The target is a bacterial protein containing an Immunity protein 63 domain. Its site comprises an exposed beta strand, the arginine-rich loop leading into it, and a nearby helix. The binder is a 63-residue minibinder. All structures and effects described here come from computation, not experiment.

Target sequence: MDFSIVTDTAGASVSELSSDLRDLLVDKINKKYEKYNISIGIAIRCLPDSYRRRSFVRYTKSDNYLIIDFCVSVEEYETKYAVEQQFELGKTFLLWLDKGLMNEAFRKNNPDFDSNSLKEYIITLGKEHSWFSDTIDWSLVE

Starting binder: MKLDDYVVFNPESDEEYSEEDVLYVIIEDYIFRNYGDLSFEEYIELIDEMFPNYDEIKYLFRQ

Computed backbone of the complex, before any changes:
């Protein structure tokens, strides 16, 4: 598996994720799922309110490449997500990842891939490293 | 690359995007992820790399 997280928060005063936690998560997932020929990318973009913003899930069948792209405004990022609200963005990205993993085209190309295993592993790592709030009920992400 | 190779959707809706919407999403996403300051010529060159057989796609980004 080629799992990656990319952040572009140059318009905001604070990062969504620490670089150390992002790199740890990426390293552990790539090791655990190394036998799978699947690419998964997570992009978190912080854009000025004047830009047309699109958030989406994309699956490219020929490359077996799933991408989750979050676009938030600078105002929304700095007021809602940057300090005490990070679990809401983490909860949102896990929901979007689940929708991508449950997509019919993805499942058809990856019949032997346990999507719930990946989702649960990300939740476990997030809790262990305080990336997500310990008070979040992750059963409500669905 | 063909447009039917891509599945693009909003996770808050089960409706699929139109082919034109899918095209805009893919190219916009590629540009935002990889390049912030592109001239028009650089933009066209990237479209050629991403969609080498979609000559008609290039004029959509002039509008």
């Amino acid at each position: 598996m080629d799992f990656s997280i990319v952040t572009d928060t140059a318009g905001a005063s604070v990062s969504e994720l620490s670089s150390d936690l992002r790199d740890l998560l990426v390293d552990k997932i790539n090791k655990k799922y190394e036998k799978y020929n699947i690419s998964i990318g997570i992009a978190i973009r912080c854009l000025p309110d004047s830009y047309r913003r699109r958030s989406f899930v994309r699956y490219t069948k020929s490359d077996n490449y799933l991408i989750i792209d979050f676009c938030v405004s600078v105002e929304e990022y700095e007021t809602k997500y940057a300090v005490e609200q990070q679990f809401e963005l983490g909860k949102t990205f896990l929901l979007w990842l689940d929708k991508g993993l449950m997509n019919e085209a993805f499942r058809k190309n990856n019949p032997d891939f346990d999507s719930n295993s990946l989702k649960e592993y990300i939740i476990t790592l997030g809790k262990e490293h305080s990336w997500f709030s310990d008070t979040i009920d992750w059963s409500l992400v669905e | 690359m063909k447009l039917d190779d891509y599945v693009v959707f909003n996770p808050e809706s089960d409706e699929e995007y139109s082919e034109e919407d899918v095209l805009y999403v893919i190219i916009e996403d590629y540009i935002f992820r990889n390049y912030g300051d592109l001239s028009f010529e650089e933009y066209i060159e990237l479209i050629d790399e991403m969609f080498p057989n979609y000559d008609e796609i290039k004029y959509l980004f002039r509008q």

Every change is made in the binder, and each design is compared with the reference, the best design up to that point.

## Strand position 8

V to I at position 8 enlarges a side chain resting on target F56 and R58. True or false: this design is predicted to bind less tightly than the reference.

False; predicted binding is roughly equal, and the reference stays. I8 touches the same residues, so its extra methyl group seems to add little.

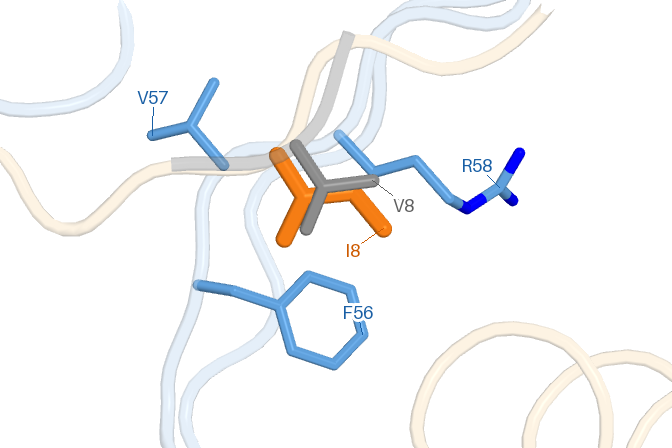
V to I at position 8 beside target F56, V57 and R58, with the old side chain gray, the new one orange and the target blue. These views use one predicted model apiece and draw its polar contacts as dashes; the description keeps to bonds found in a majority of the models.

## Loop position 4

D4 hydrogen-bonds through its backbone to target K61. Does D to K at position 4 improve predicted binding?

No, it is about the same, and the change is dropped. K4 keeps the bond, which probably depends little on the side chain.

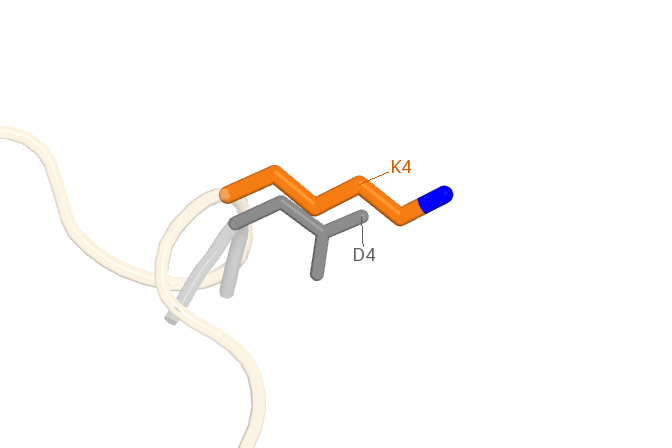
D to K at position 4, with no target residue close enough to draw.

## Helix positions 25 and 26

V25 lies against target F56, while I26 grazes target R58. What is your best estimate for V to I at position 25 with I to K at position 26: stronger, weaker or preserved binding?

Weaker, by this prediction, so neither is kept. The binder cannot be placed reliably. Crowding or charge repulsion could be responsible, but the two changes cannot be separated.

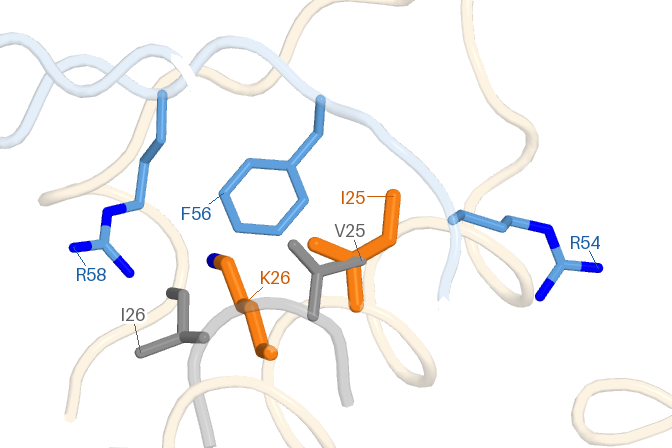
V to I at position 25 and I to K at position 26, near target R54, F56 and R58.

## Helix position 21

D to F at position 21 replaces an acid that only brushes target R54. True or false: predicted binding weakens.

False; it strengthens, and this becomes the reference. F21 packs against target R53, R54 and F56, probably because a flat ring suits both arginine side chains and another ring. The binder shifts, bringing its Y24 onto target R53, its D29 against target R58, and its R33 into a salt bridge with target D63.

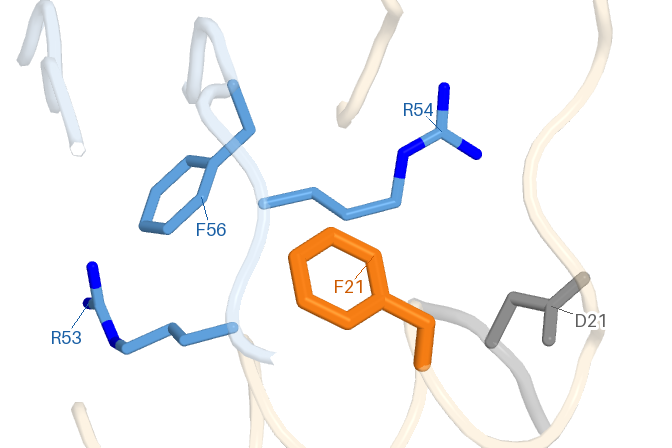
D to F at position 21 with target R53, R54 and F56.

## Strand positions 8 and 9

V8 now touches target R58. F9 pairs its backbone with target V57 and packs against V57 and K99. Does V to M at position 8 with F to W at position 9 make a better binder?

No, a far worse one in the prediction, and both are discarded. No dependable binding pose emerges. Added bulk may disrupt the strand pairing, though either change could be the cause.

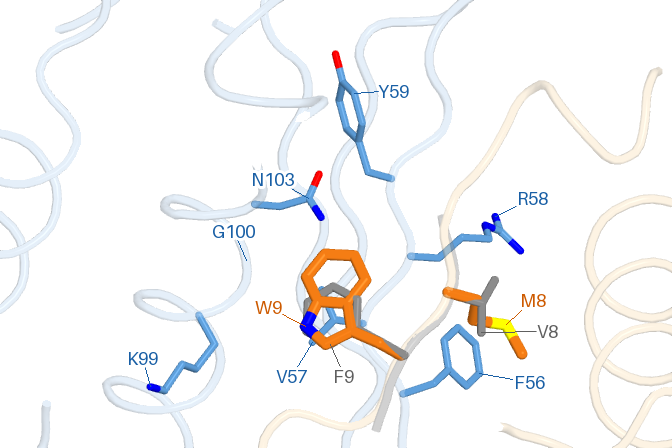
V to M at position 8 and F to W at position 9, near target F56, V57, R58 and K99.

## Loop position 10

N10 makes only glancing contact with target R54. Would you expect N to R at position 10 to strengthen, weaken or preserve binding?

It weakens greatly, by this estimate, and the reference stands. The pose becomes uncertain, perhaps because a long, positive side chain fits poorly beside the target's arginines.

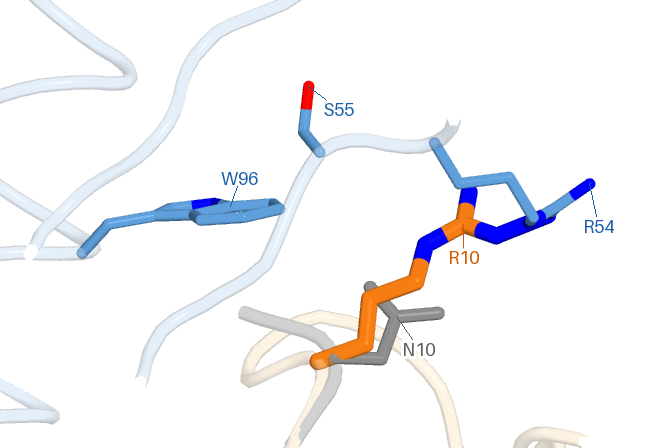
N to R at position 10 near target R54, S55 and W96.

## Loop position 17

Y17 packs against target R54 and F56 and hydrogen-bonds to the backbone of target S55. True or false: Y to K at position 17 loosens predicted binding.

True, so the tyrosine stays. K17 makes no lasting contact, and the binder shifts, gaining contacts through its N10 and Y24. Lysine likely cannot replace the ring's packing and may be repelled by target R54.

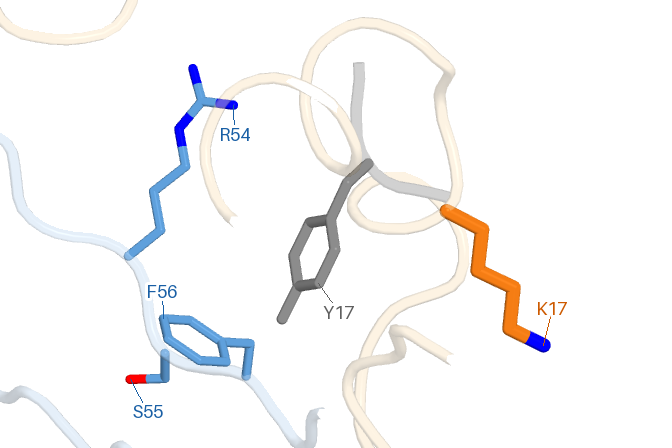
Y to K at position 17 with target R54, S55 and F56.

## Position 17 again

Y to F at position 17 removes the hydroxyl from the same tyrosine, which contacts target R54, S55 and F56. Does this improve predicted binding?

Yes, it does, giving a new reference. F17 loses the hydrogen bond but still packs against target R54 and F56. Together with the lysine result, this suggests that the ring is what counts.

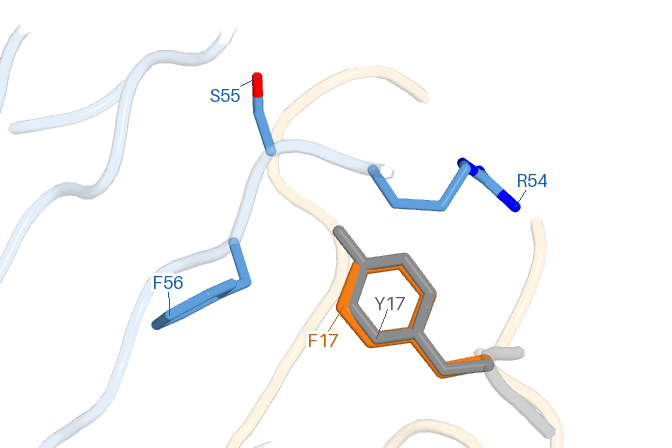
Y to F at position 17 with target R54, S55 and F56.

## Positions 8 and 21

V8 touches target R58, and F21 lies against target R54 and F56. How would you estimate the effect on binding of V to L at position 8 with F to D at position 21?

Predicted binding weakens, and neither is kept. L8 reaches target F56 as well as R58, and D21 forms salt bridges with target R52 and R54. However, the binder shifts and its P11 leaves target F56. Losing the ring is a plausible cause, though this pair cannot establish it.

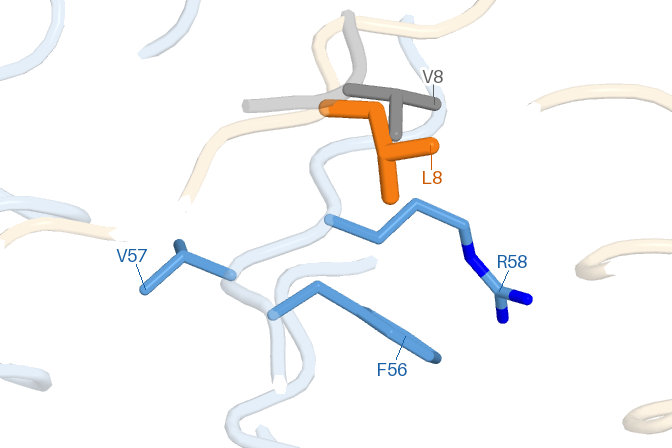
V to L at position 8 with target F56, V57 and R58.

## Loop position 11

P11 nestles against target S55, F56, V57 and W96, with backbone hydrogen bonds to W96 and K99. True or false: E in place of P at position 11 weakens predicted binding.

True, by a wide margin, so proline remains. No reliable pose is found. Glutamate probably puts charge into a largely nonpolar spot while making the loop more flexible.

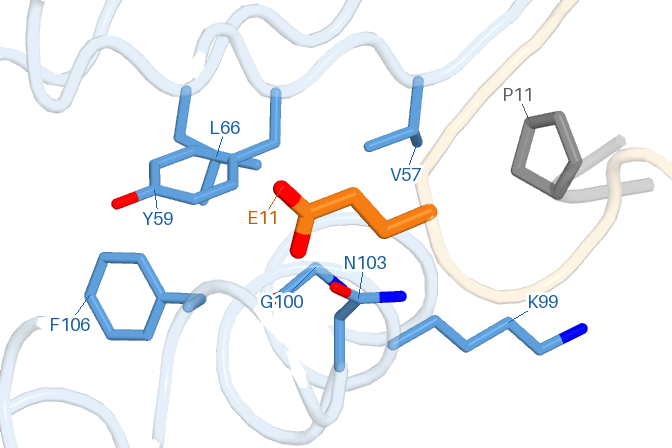
P to E at position 11, laid onto the earlier pose, near target V57, Y59, K99 and N103.

## Positions 32 and 43

Neither F32 nor Y43 steadily touches the target in the reference. Does F to D at position 32 with Y to W at position 43 make a better binder?

Yes, the prediction improves, and both are carried forward. Neither new residue makes steady contact here, so contacts do not explain the gain, and neither change can be credited alone.

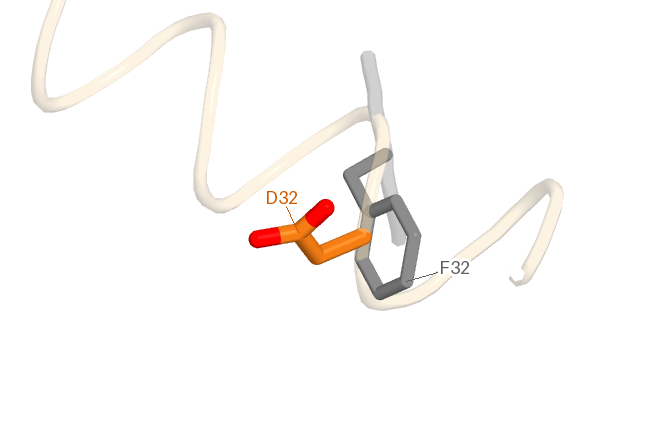
F to D at position 32, with no target residue close enough to draw.

## Position 21 on its own

F21 still packs against target R54 and F56. Would F to D at position 21, by itself, strengthen, weaken or preserve binding?

It weakens sharply, by this estimate, and F21 is retained. D21 forms a salt bridge with target R54, and binder V8 and N10 gain contacts, but binder P11 loses several. Charge pairing here is apparently a poor substitute for aromatic packing.

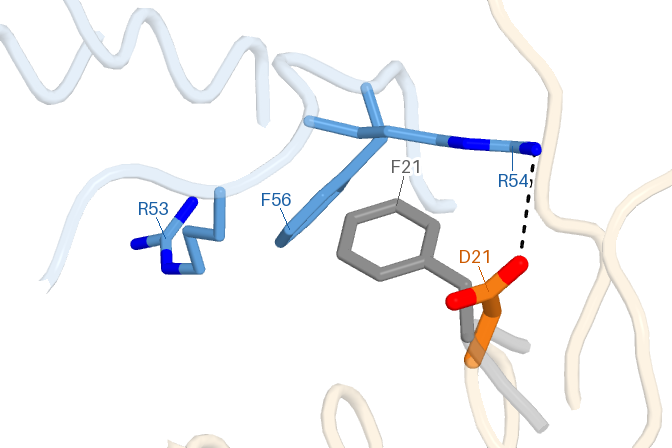
F to D at position 21 with target R53, R54 and F56.

## Helix position 33

R33 forms a salt bridge with target D63 but also sits near the like charge of target R58. True or false: R to Y at position 33 loosens predicted binding.

True, and the reference is unchanged. Y33 finds no steady partner, suggesting that the salt bridge outweighs the repulsion.

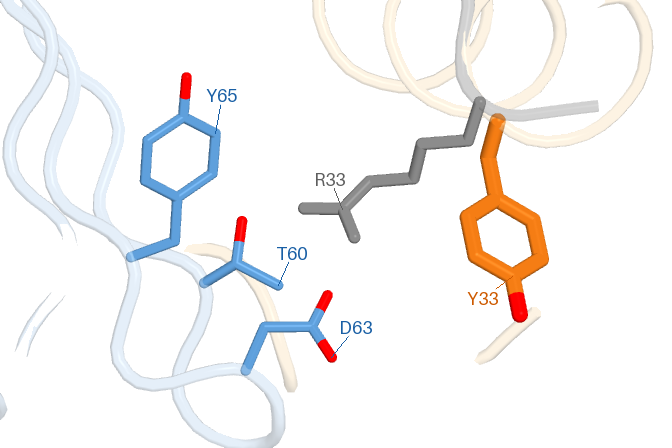
R to Y at position 33 near target T60, D63 and Y65.

## Position 11 again

P to W at position 11 puts a large ring where proline contacts target S55, F56, V57, W96 and K99. Does this improve predicted binding?

No, it worsens, and the change is dropped. W11 touches all five plus target F70, but loses the backbone hydrogen bonds, and binder E12 comes away from target W96. As with glutamate, losing proline's compact, rigid shape may be the cost.

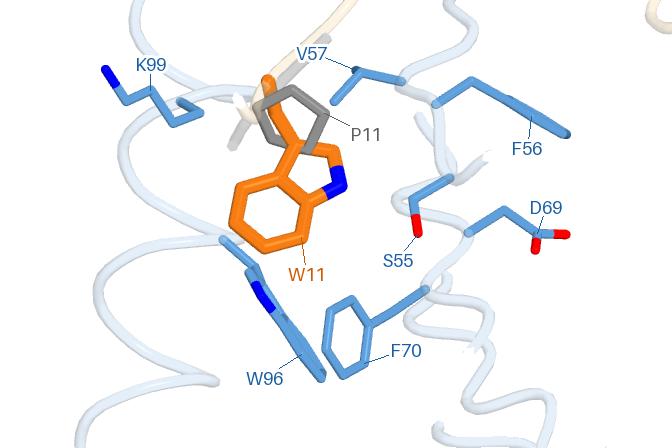
P to W at position 11 with target residues including V57, F70, W96 and K99.

## Positions 12 and 62

E12 rests on target W96, and R62 on target Y51. What is your estimate for E to Q at position 12 with R to E at position 62?

Predicted binding is preserved, and the reference stays. Q12 still touches target W96, while E62 has no steady contact and binder P11 loses a hydrogen bond. Binder D32 pairs with target R45, and binder F40 meets target A10 and P48, so gains may offset losses.

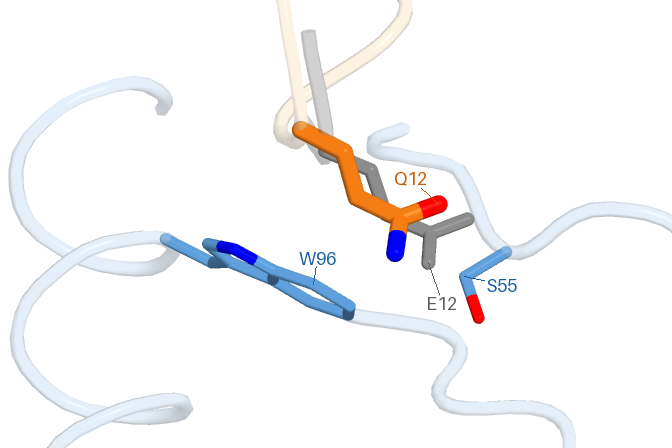
E to Q at position 12 with target S55 and W96.

## Helix position 48

D48 has no steady contact with the target. True or false: D to E at position 48 weakens predicted binding.

False; it tightens, and this becomes the reference. E48 has no steady contact either, but binder D32 bridges to target R45 and binder F40 packs against target A10 and P48. Glutamate may help by favoring the helix. That is uncertain, and the same contacts appeared in the previous design without a net gain.

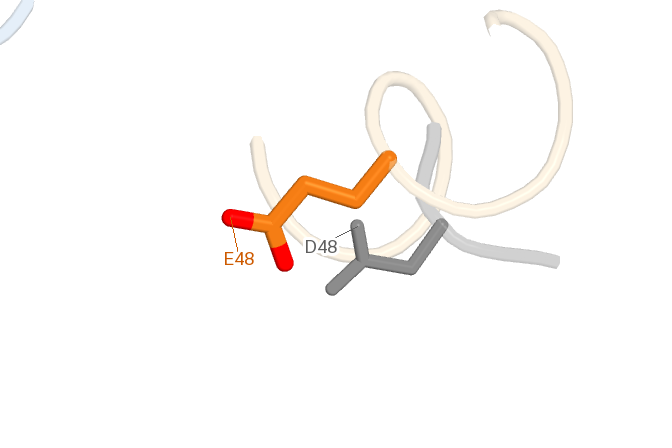
D to E at position 48, with the old binder laid onto the new pose and no target residue close enough to draw.

## Positions 33 and 40

R33 pairs with target D63 near target R58, and F40 packs against target A10, L47, P48 and Y51. Does R to E at position 33 with F to S at position 40 make a better binder?

No, a much worse one in the prediction, and both are discarded. E33 faces the like charge of target D63, and S40 loses all four contacts. Binder Q63 gains a contact, but F21, D32 and W43 each lose one. Both changes probably hurt, in unknown proportions.

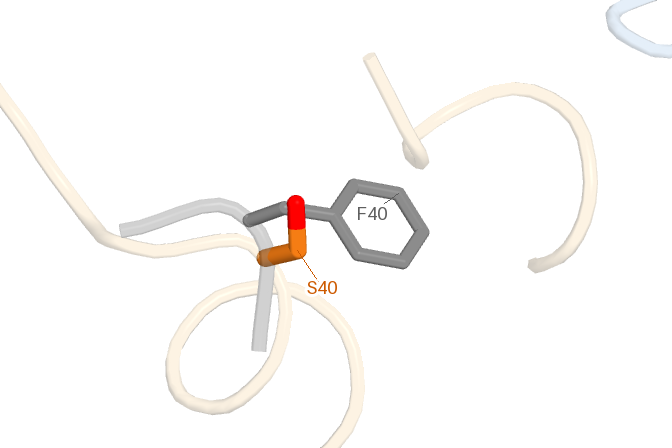
F to S at position 40, with the old binder laid onto the new pose and no target residue close enough to draw.

## What this target wants

The best design carries F17, F21, D32, W43 and E48. It is predicted to bind far better than the starting binder, with a confidently modelled interface.

Final binder: MKLDDYVVFNPESDEEFSEEFVLYVIIEDYIDRNYGDLSFEEWIELIEEMFPNYDEIKYLFRQ

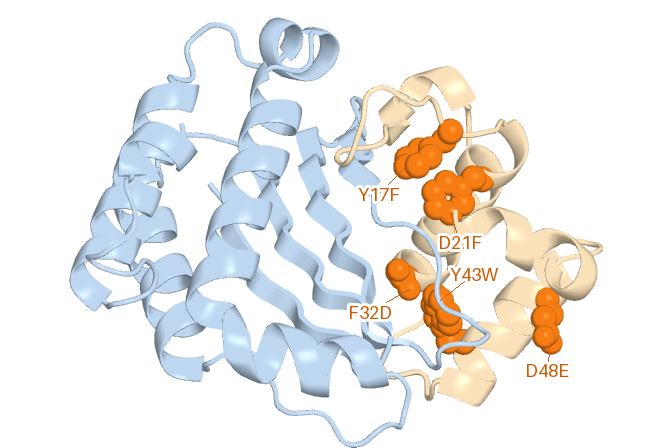
The final complex, with the target pale blue, the binder pale orange and the changed side chains as orange spheres.

The predictions favor a binder whose positions 5, 7 and 9 pair backbones with target K61, Y59 and V57, with valine or isoleucine at 8 and proline at 11 beside target W96. They favor phenylalanines at binder positions 17 and 21 against target R54 and F56, and arginine at 33 opposite target D63. In the final model, binder F40 and W43 cover the nonpolar patch around target L47, and acids at binder positions 15, 28, 29 and 32 pair with target arginines, though none of these was tested alone.

The predictions argue against trading the rings at 17 and 21 for charges, putting arginine at 10, replacing P11 or R33, or enlarging positions 8 and 9 together.